Interviewer: A leucine on one strand of the target is touched by two different loops of the starting nanobody. The target is a thiamine-binding protein domain-containing protein from Actinomycetota.

Its sequence is: MPSYRVRMVIGLVHAGVDPADVLPQAVAAGRARTAVESGQVDLVRGLPCVTVRFEAADDLEAARVGRAVVERVDELAVVETSRITRRTGNRWSPMRA

The nanobody starts as: QVQLVESGGGSVQAGGSLRLSCVASGDTFSIKVLGWFRQAPGKEREGVAALLKAWKVTYYADSVKGRFTVSLDNAKNTVYLQMNSLKPEDTALYYCAASLPYIDDVFDPAEYGYWGQGTQVTVSA

In silico complex, binder last:
Amino acid sequence: MPSYRVRMVIGLVHAGVDPADVLPQAVAAGRARTAVESGQVDLVRGLPCVTVRFEAADDLEAARVGRAVVERVDELAVVETSRITRRTGNRWSPMRA
Amino acid sequence: QVQLVESGGGSVQAGGSLRLSCVASGDTFSIKVLGWFRQAPGKEREGVAALLKAWKVTYYADSVKGRFTVSLDNAKNTVYLQMNSLKPEDTALYYCAASLPYIDDVFDPAEYGYWGQGTQVTVSA
Repeated sequence: MPSYRVRMVIGLVHAGVDPADVLPQAVAAGRARTAVESGQVDLVRGLPCVTVRFEAADDLEAARVGRAVVERVDELAVVETSRITRRTGNRWSPMRA
Repeated sequence: QVQLVESGGGSVQAGGSLRLSCVASGDTFSIKVLGWFRQAPGKEREGVAALLKAWKVTYYADSVKGRFTVSLDNAKNTVYLQMNSLKPEDTALYYCAASLPYIDDVFDPAEYGYWGQGTQVTVSA
């Protein structure tokens, strides 16, 4: 199965939310729909960036999974930007809309 | 206005364990990133491990993954580095570092604003 990732640049975590819950909840939202390969937090230009890597049969399914993950995270924190990409070899390429 | 004080360094045989402590004081509430660094004689300071304080996310250099563990005791404002399966190449002066803002590369010492004095770790063959 092809590998995809959804990457979310995070602004403020919403009032009453523990930042430590954001990544586990993002992973759980992905796992409700498909096999999640990994979840991680990186820092990008001084902002936390949450990434969930998952399997999907095609770009259409990947868009559905990615949207579910973004919607769950948006309940916990401000999602400044989000992007879903597909793994091709050692690179991550844009999906066809 | 953050002060960091490391302790727990010492001499051990290869295969041994040590736990380093770093006690933070001052404006500790504002700390976003905590890092452990080391410097061996004749080498540049290198990142070993880091922690995003509020997110509880940890990072490890490849050379220490599976052997070293970072943890935080918020009540004591103390970050620990548990070092297991120590090797002679782990011999170095170990530093605790802190950044108030988030930074780009958690292993880049130039991005950290606050530093401890260092604690020596010596691992004999």

How does it sit?

Designer: Every structure and binding outcome here comes from a model, not from measurement. Numbering runs sequentially along each chain, with no antibody scheme, and all changes are in the nanobody. That target leucine is Leu43, reached by CDR2 and CDR3. Nearby, the nanobody's Trp55 lies against a hydrophobic patch formed by target Ile10, Pro19, Val22, Val41, Pro48 and Val50.

Interviewer: The first round makes Ala54Ser and Val57Ile in CDR2, where the alanine touches target Pro19 and the valine target Val41. Is that bad news for binding?

Designer: No, good news: predicted binding rises, and this becomes the incumbent, the best design so far. Both contacts persist, and Ser54 forms a backbone-to-backbone hydrogen bond with target Ala20. The larger isoleucine may also cover Val41 better, but the credit belongs to the pair.

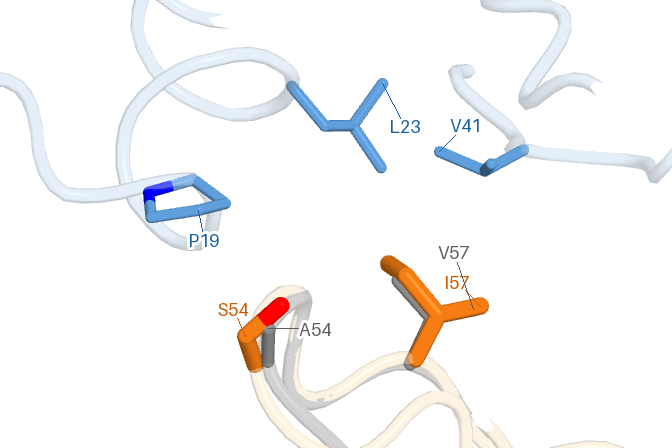
Ala54Ser and Val57Ile near Pro19, Leu23 and Val41, with old side chains gray, new ones orange and target residues blue. In every panel, a dashed line is a polar contact in that particular model; the description keeps to bonds found in a majority of the models.

Interviewer: Leu52 in CDR2 rests against target Leu43. Does Leu52Ile retain less affinity than the incumbent?

Designer: Yes, far less is predicted, and no reliable pose emerges. Isoleucine branches closer to the backbone, which may fit poorly in this particular design, but the contacts don't explain so large a loss.

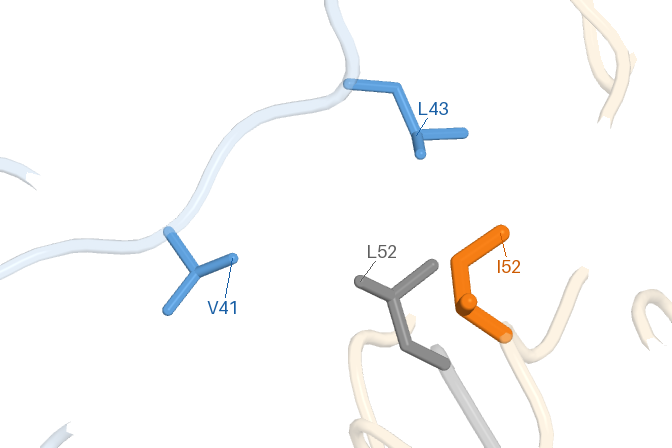
Leu52Ile beside target Val41 and Leu43.

Interviewer: Tyr102 in CDR3 lies against target Leu43, Gly46 and Pro48. Does Tyr102Val damage the interface?

Designer: Yes, predicted binding suffers badly, and the nanobody can't be placed with confidence. Valine is probably too short to span the surface that the flat ring covers.

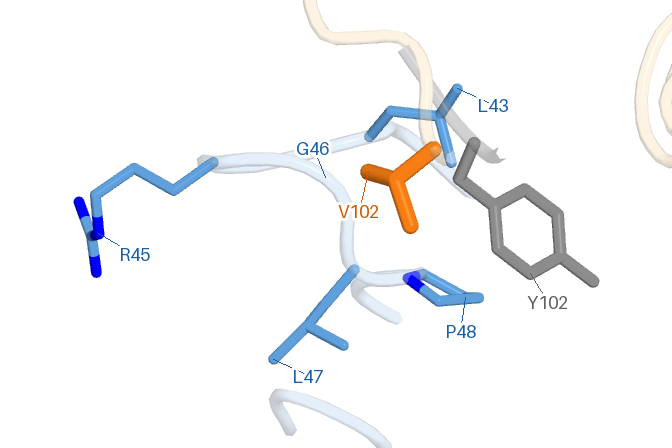
Tyr102Val laid onto the earlier pose, near target Leu43, Arg45, Gly46, Leu47 and Pro48.

Interviewer: Next come Val33Leu and Tyr59Lys. Val33 in CDR1 has no regular target contact, while Tyr59 in CDR2 hydrogen-bonds to the backbone of target Val41. Keep or drop?

Designer: Keep; modelled binding improves, and both join the incumbent. Leu33 reaches target Leu43. Lys59 preserves the hydrogen bond and adds a salt bridge to target Asp42. Extra hydrophobic reach and a complementary charge are both plausible reasons, and this round can't separate them.

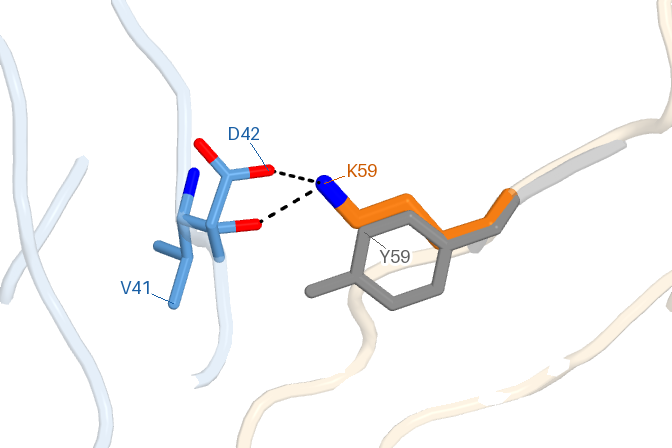
Tyr59Lys beside target Val41 and Asp42.

Interviewer: Pro109 in CDR3 makes no steady contact with the target. Is Pro109Ala an improvement or a liability?

Designer: A predicted improvement, so it is carried forward. Ala109 also stays off the target, but the nanobody's Asp104, already hydrogen-bonded to the backbone of target Arg45, now nestles against that residue. Removing proline's rigid ring may let the loop settle differently.

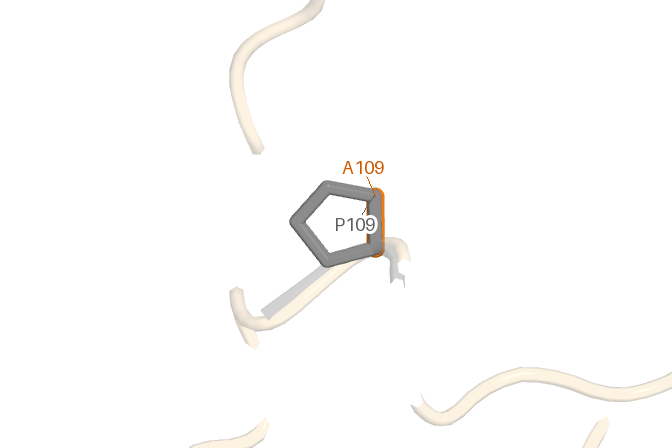
Pro109Ala, with no target residue close enough to draw.

Interviewer: Thr28 in CDR1 and Ala110 in CDR3 both lie outside the interface. Do Thr28Val and Ala110Ser push affinity up or down?

Designer: Neither direction, the model suggests, so the incumbent stays. One site loses a hydroxyl and the other gains one, but neither engages the target.

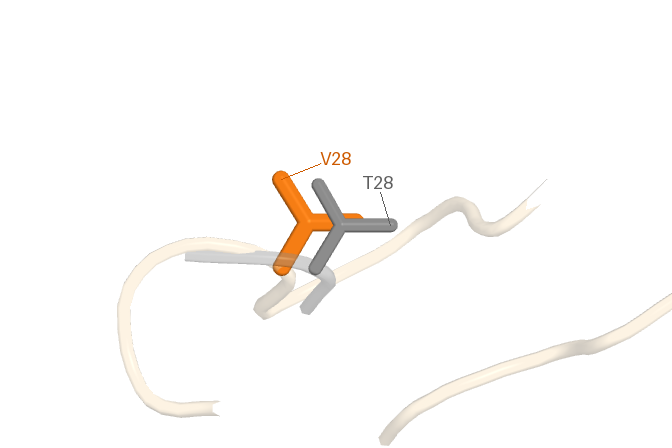
Thr28Val, with no target residue nearby.

Interviewer: Now Leu52Ile comes with Leu100Thr. Leu52 still touches target Leu43, and Leu100 in CDR3 has no lasting contact. Is this bad news?

Designer: It's neutral news in the prediction, and neither is adopted. Ile52 holds the Leu43 contact, while Thr100 stays clear of the target. Either the threonine or the changes adopted since the earlier attempt could be making isoleucine tolerable.

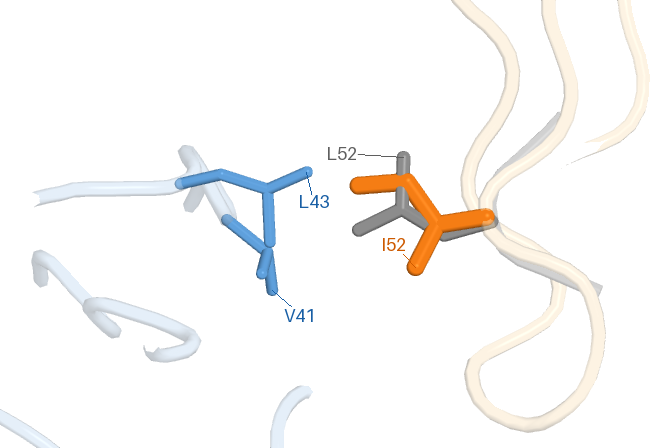
Leu52Ile next to target Val41 and Leu43.

Interviewer: Ser54 touches target Pro19, and Ile103 in CDR3 only grazes target Leu43. With Ser54Leu and Ile103Leu, is less affinity retained?

Designer: Yes, much less is expected, with no trustworthy pose. Alanine and serine both fit at 54, so leucine may be too bulky beside Pro19. The change at 103 could also be responsible, perhaps by reshaping CDR3.

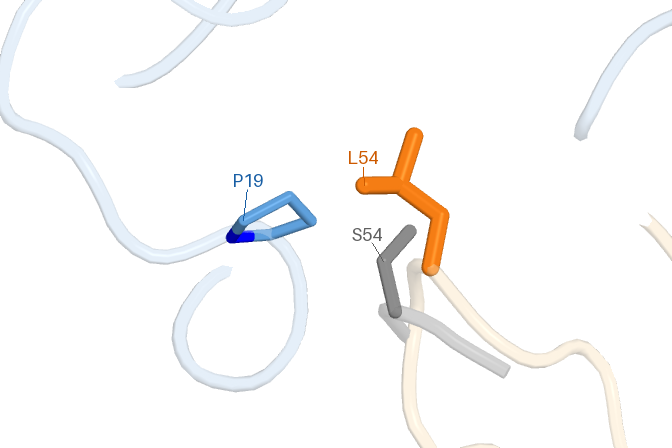
Ser54Leu beside target Pro19.

Interviewer: What about Leu52Ile alone on the present incumbent, where the leucine meets target Leu43? Does it damage the interface?

Designer: No, predicted binding holds, though the incumbent keeps its leucine. Ile52 touches Leu43, while the nanobody's Asp104 stops packing against target Arg45. So the tolerance doesn't need Thr100. Perhaps Leu33, which now shares the job of covering Leu43, cushions the swap, although positions 59 and 109 also differ from the first attempt.

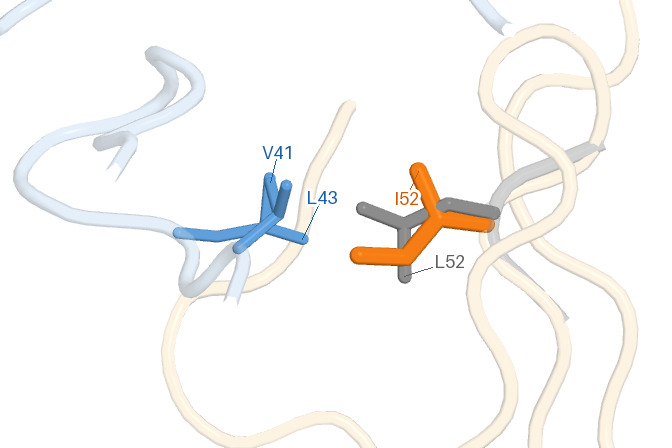
Leu52Ile with target Val41 and Leu43.

Interviewer: Ala110 has no regular partner on the target. Would you keep or drop Ala110Ser by itself?

Designer: Either way; computed binding barely shifts, and the alanine stays. Serine finds no partner either, so its hydroxyl seems to add nothing.

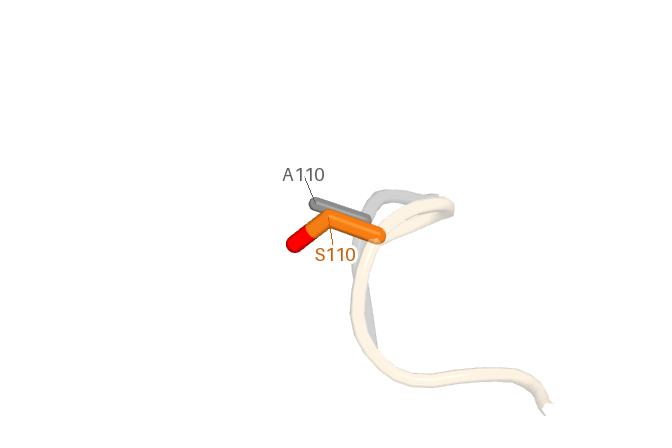
Ala110Ser, with no target residue in range.

Interviewer: Leu52 leans on target Leu43, and Ile103 brushes it. Are Leu52Gly and Ile103Val an improvement or a liability?

Designer: A severe predicted liability, leaving no dependable pose. Glycine removes a hydrophobic side chain that both leucine and isoleucine supply, and it loosens the backbone. That is a likely cause, but the shorter valine at 103 may contribute.

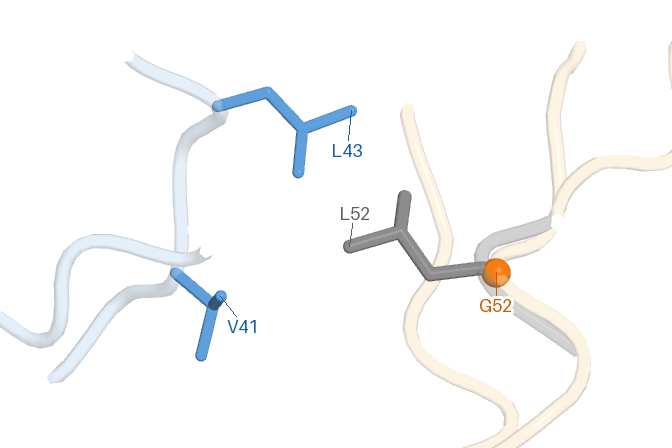
Leu52Gly laid onto the earlier pose, near target Val41 and Leu43.

Interviewer: Phe29 in CDR1, like Ala110, has no steady hold on the target. Do Phe29Leu and Ala110Ser send affinity up or down?

Designer: Neither, by the prediction, and the incumbent stands. Both new side chains remain outside the interface.

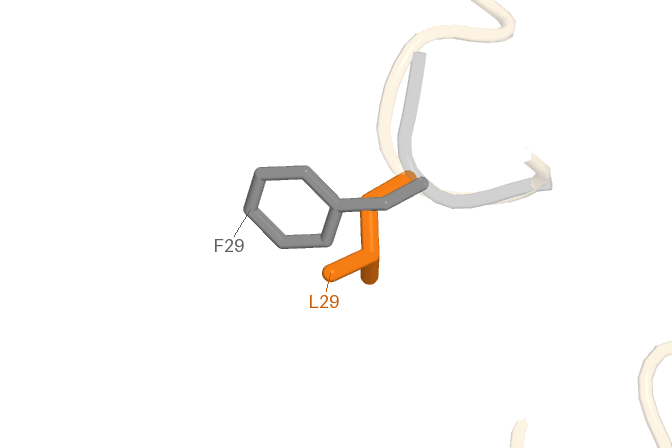
Phe29Leu, with no target residue close by.

Interviewer: And is Phe29Leu alone, at that same non-contacting position, bad news?

Designer: No, it's modelled as neutral and isn't taken up. Leu29 makes no steady contact, and whatever support the ring gives its own loop, a smaller hydrophobic group apparently suffices.

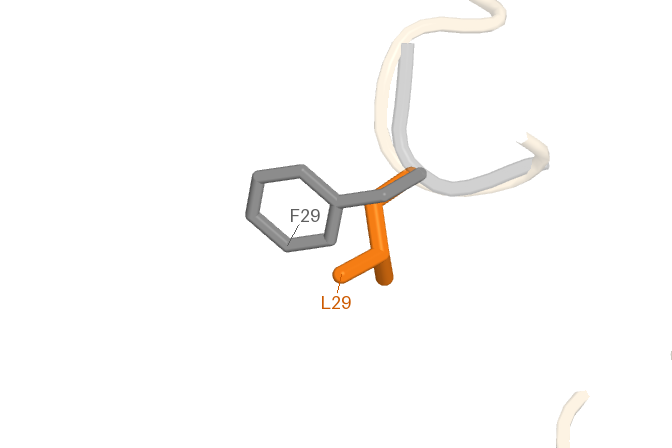
Phe29Leu, too far from the target for any of its residues to be drawn.

Interviewer: Leu100 also sits off the target. Does Leu100Thr alone retain less affinity?

Designer: No, about the same is predicted, so the incumbent is unchanged. The smaller, more polar threonine stays off the target too, which probably explains the indifference.

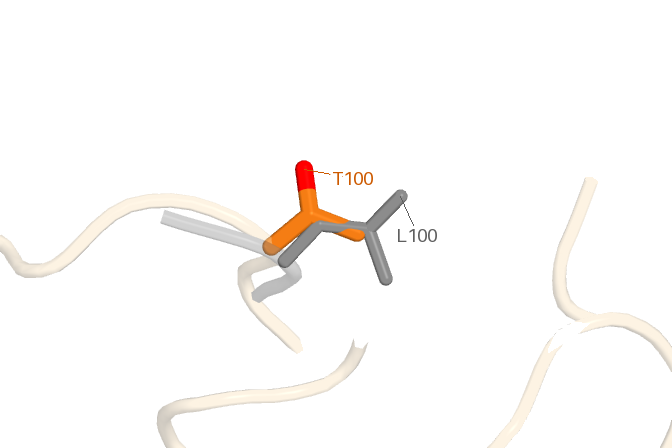
Leu100Thr, with no target residue within view.

Interviewer: In the incumbent, Asp104 of CDR3 touches target Val44 and Arg45 and hydrogen-bonds to the backbone of Arg45 and Gly46. Does Asp104Trp damage the interface?

Designer: Yes, modelled binding falls sharply, and no convincing pose remains. A compact carboxylate can accept hydrogen bonds from the backbone of that target loop. Tryptophan can't take over that role, and its bulk may crowd the loop.

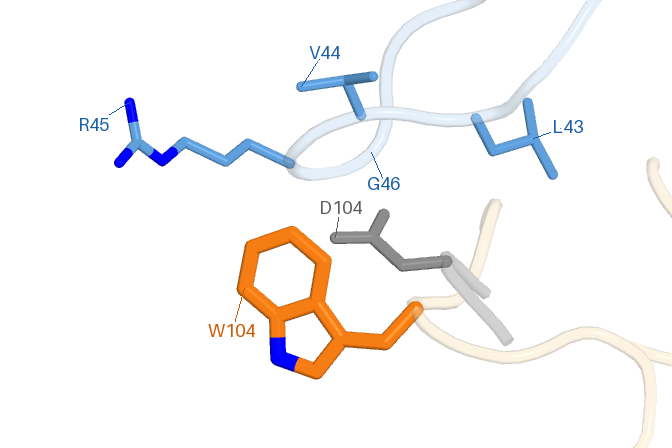
Asp104Trp laid onto the earlier pose, near target Leu43, Val44, Arg45 and Gly46.

Interviewer: Lys59 hydrogen-bonds to the backbone of target Val41 and pairs with target Asp42. Keep or drop Lys59Pro?

Designer: Drop it; predicted binding suffers heavily. Pro59 has no steady contact with the target. Tyrosine and lysine both offer a long side chain that can donate a hydrogen bond, whereas proline has no donor and may also distort the nanobody's backbone.

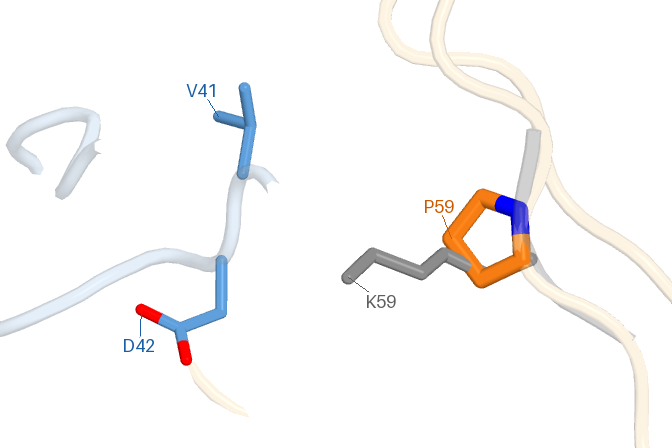
Lys59Pro beside target Val41 and Asp42.

Interviewer: Which design comes out best overall?

Designer: The one carrying Val33Leu, Ala54Ser, Val57Ile, Tyr59Lys and Pro109Ala. It is predicted to bind far better than the start, with a confidently modelled interface, although the early hydrogen bond between Ser54 and target Ala20 no longer appears.

Its sequence is: QVQLVESGGGSVQAGGSLRLSCVASGDTFSIKLLGWFRQAPGKEREGVAALLKSWKITKYADSVKGRFTVSLDNAKNTVYLQMNSLKPEDTALYYCAASLPYIDDVFDAAEYGYWGQGTQVTVSA

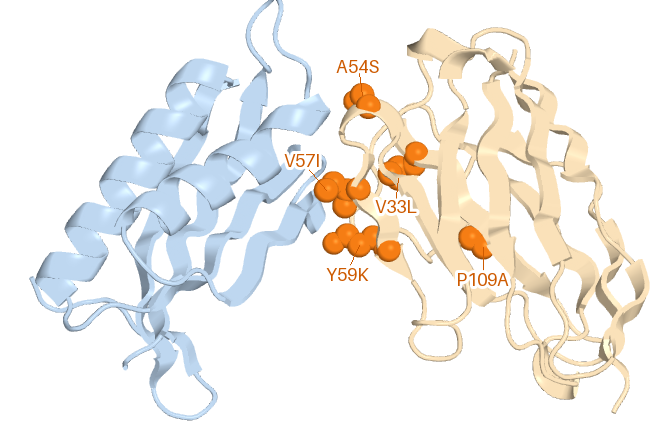
The final complex, with the target pale blue, the nanobody pale orange and side chains that differ from the start as orange spheres.

Interviewer: So what does this target want from a binder?

Designer: The predictions favor hydrophobic cover for target Leu43, supplied by Leu33, Leu52 and the ring of Tyr102. Isoleucine can serve at 52, but only in the later designs. In CDR2, a small residue at 54 suits target Pro19, and isoleucine at 57 suits Val41. Trp55 fills the broad hydrophobic patch and Lys56 touches target Ala20, though no round tests either.

At the polar edges, they favor a long hydrogen-bond donor at 59, with lysine's charge matching target Asp42, and a compact acceptor, aspartate, at 104 against the backbone of target Arg45 and Gly46. Away from the interface, alanine is preferred to proline at 109, while the changes tried at 28, 29, 100 and 110 matter little.

They argue against shrinking Tyr102 to valine, putting tryptophan at 104 or putting proline at 59. Glycine at 52 and leucine at 54 also look risky, though each appears only alongside a change at 103.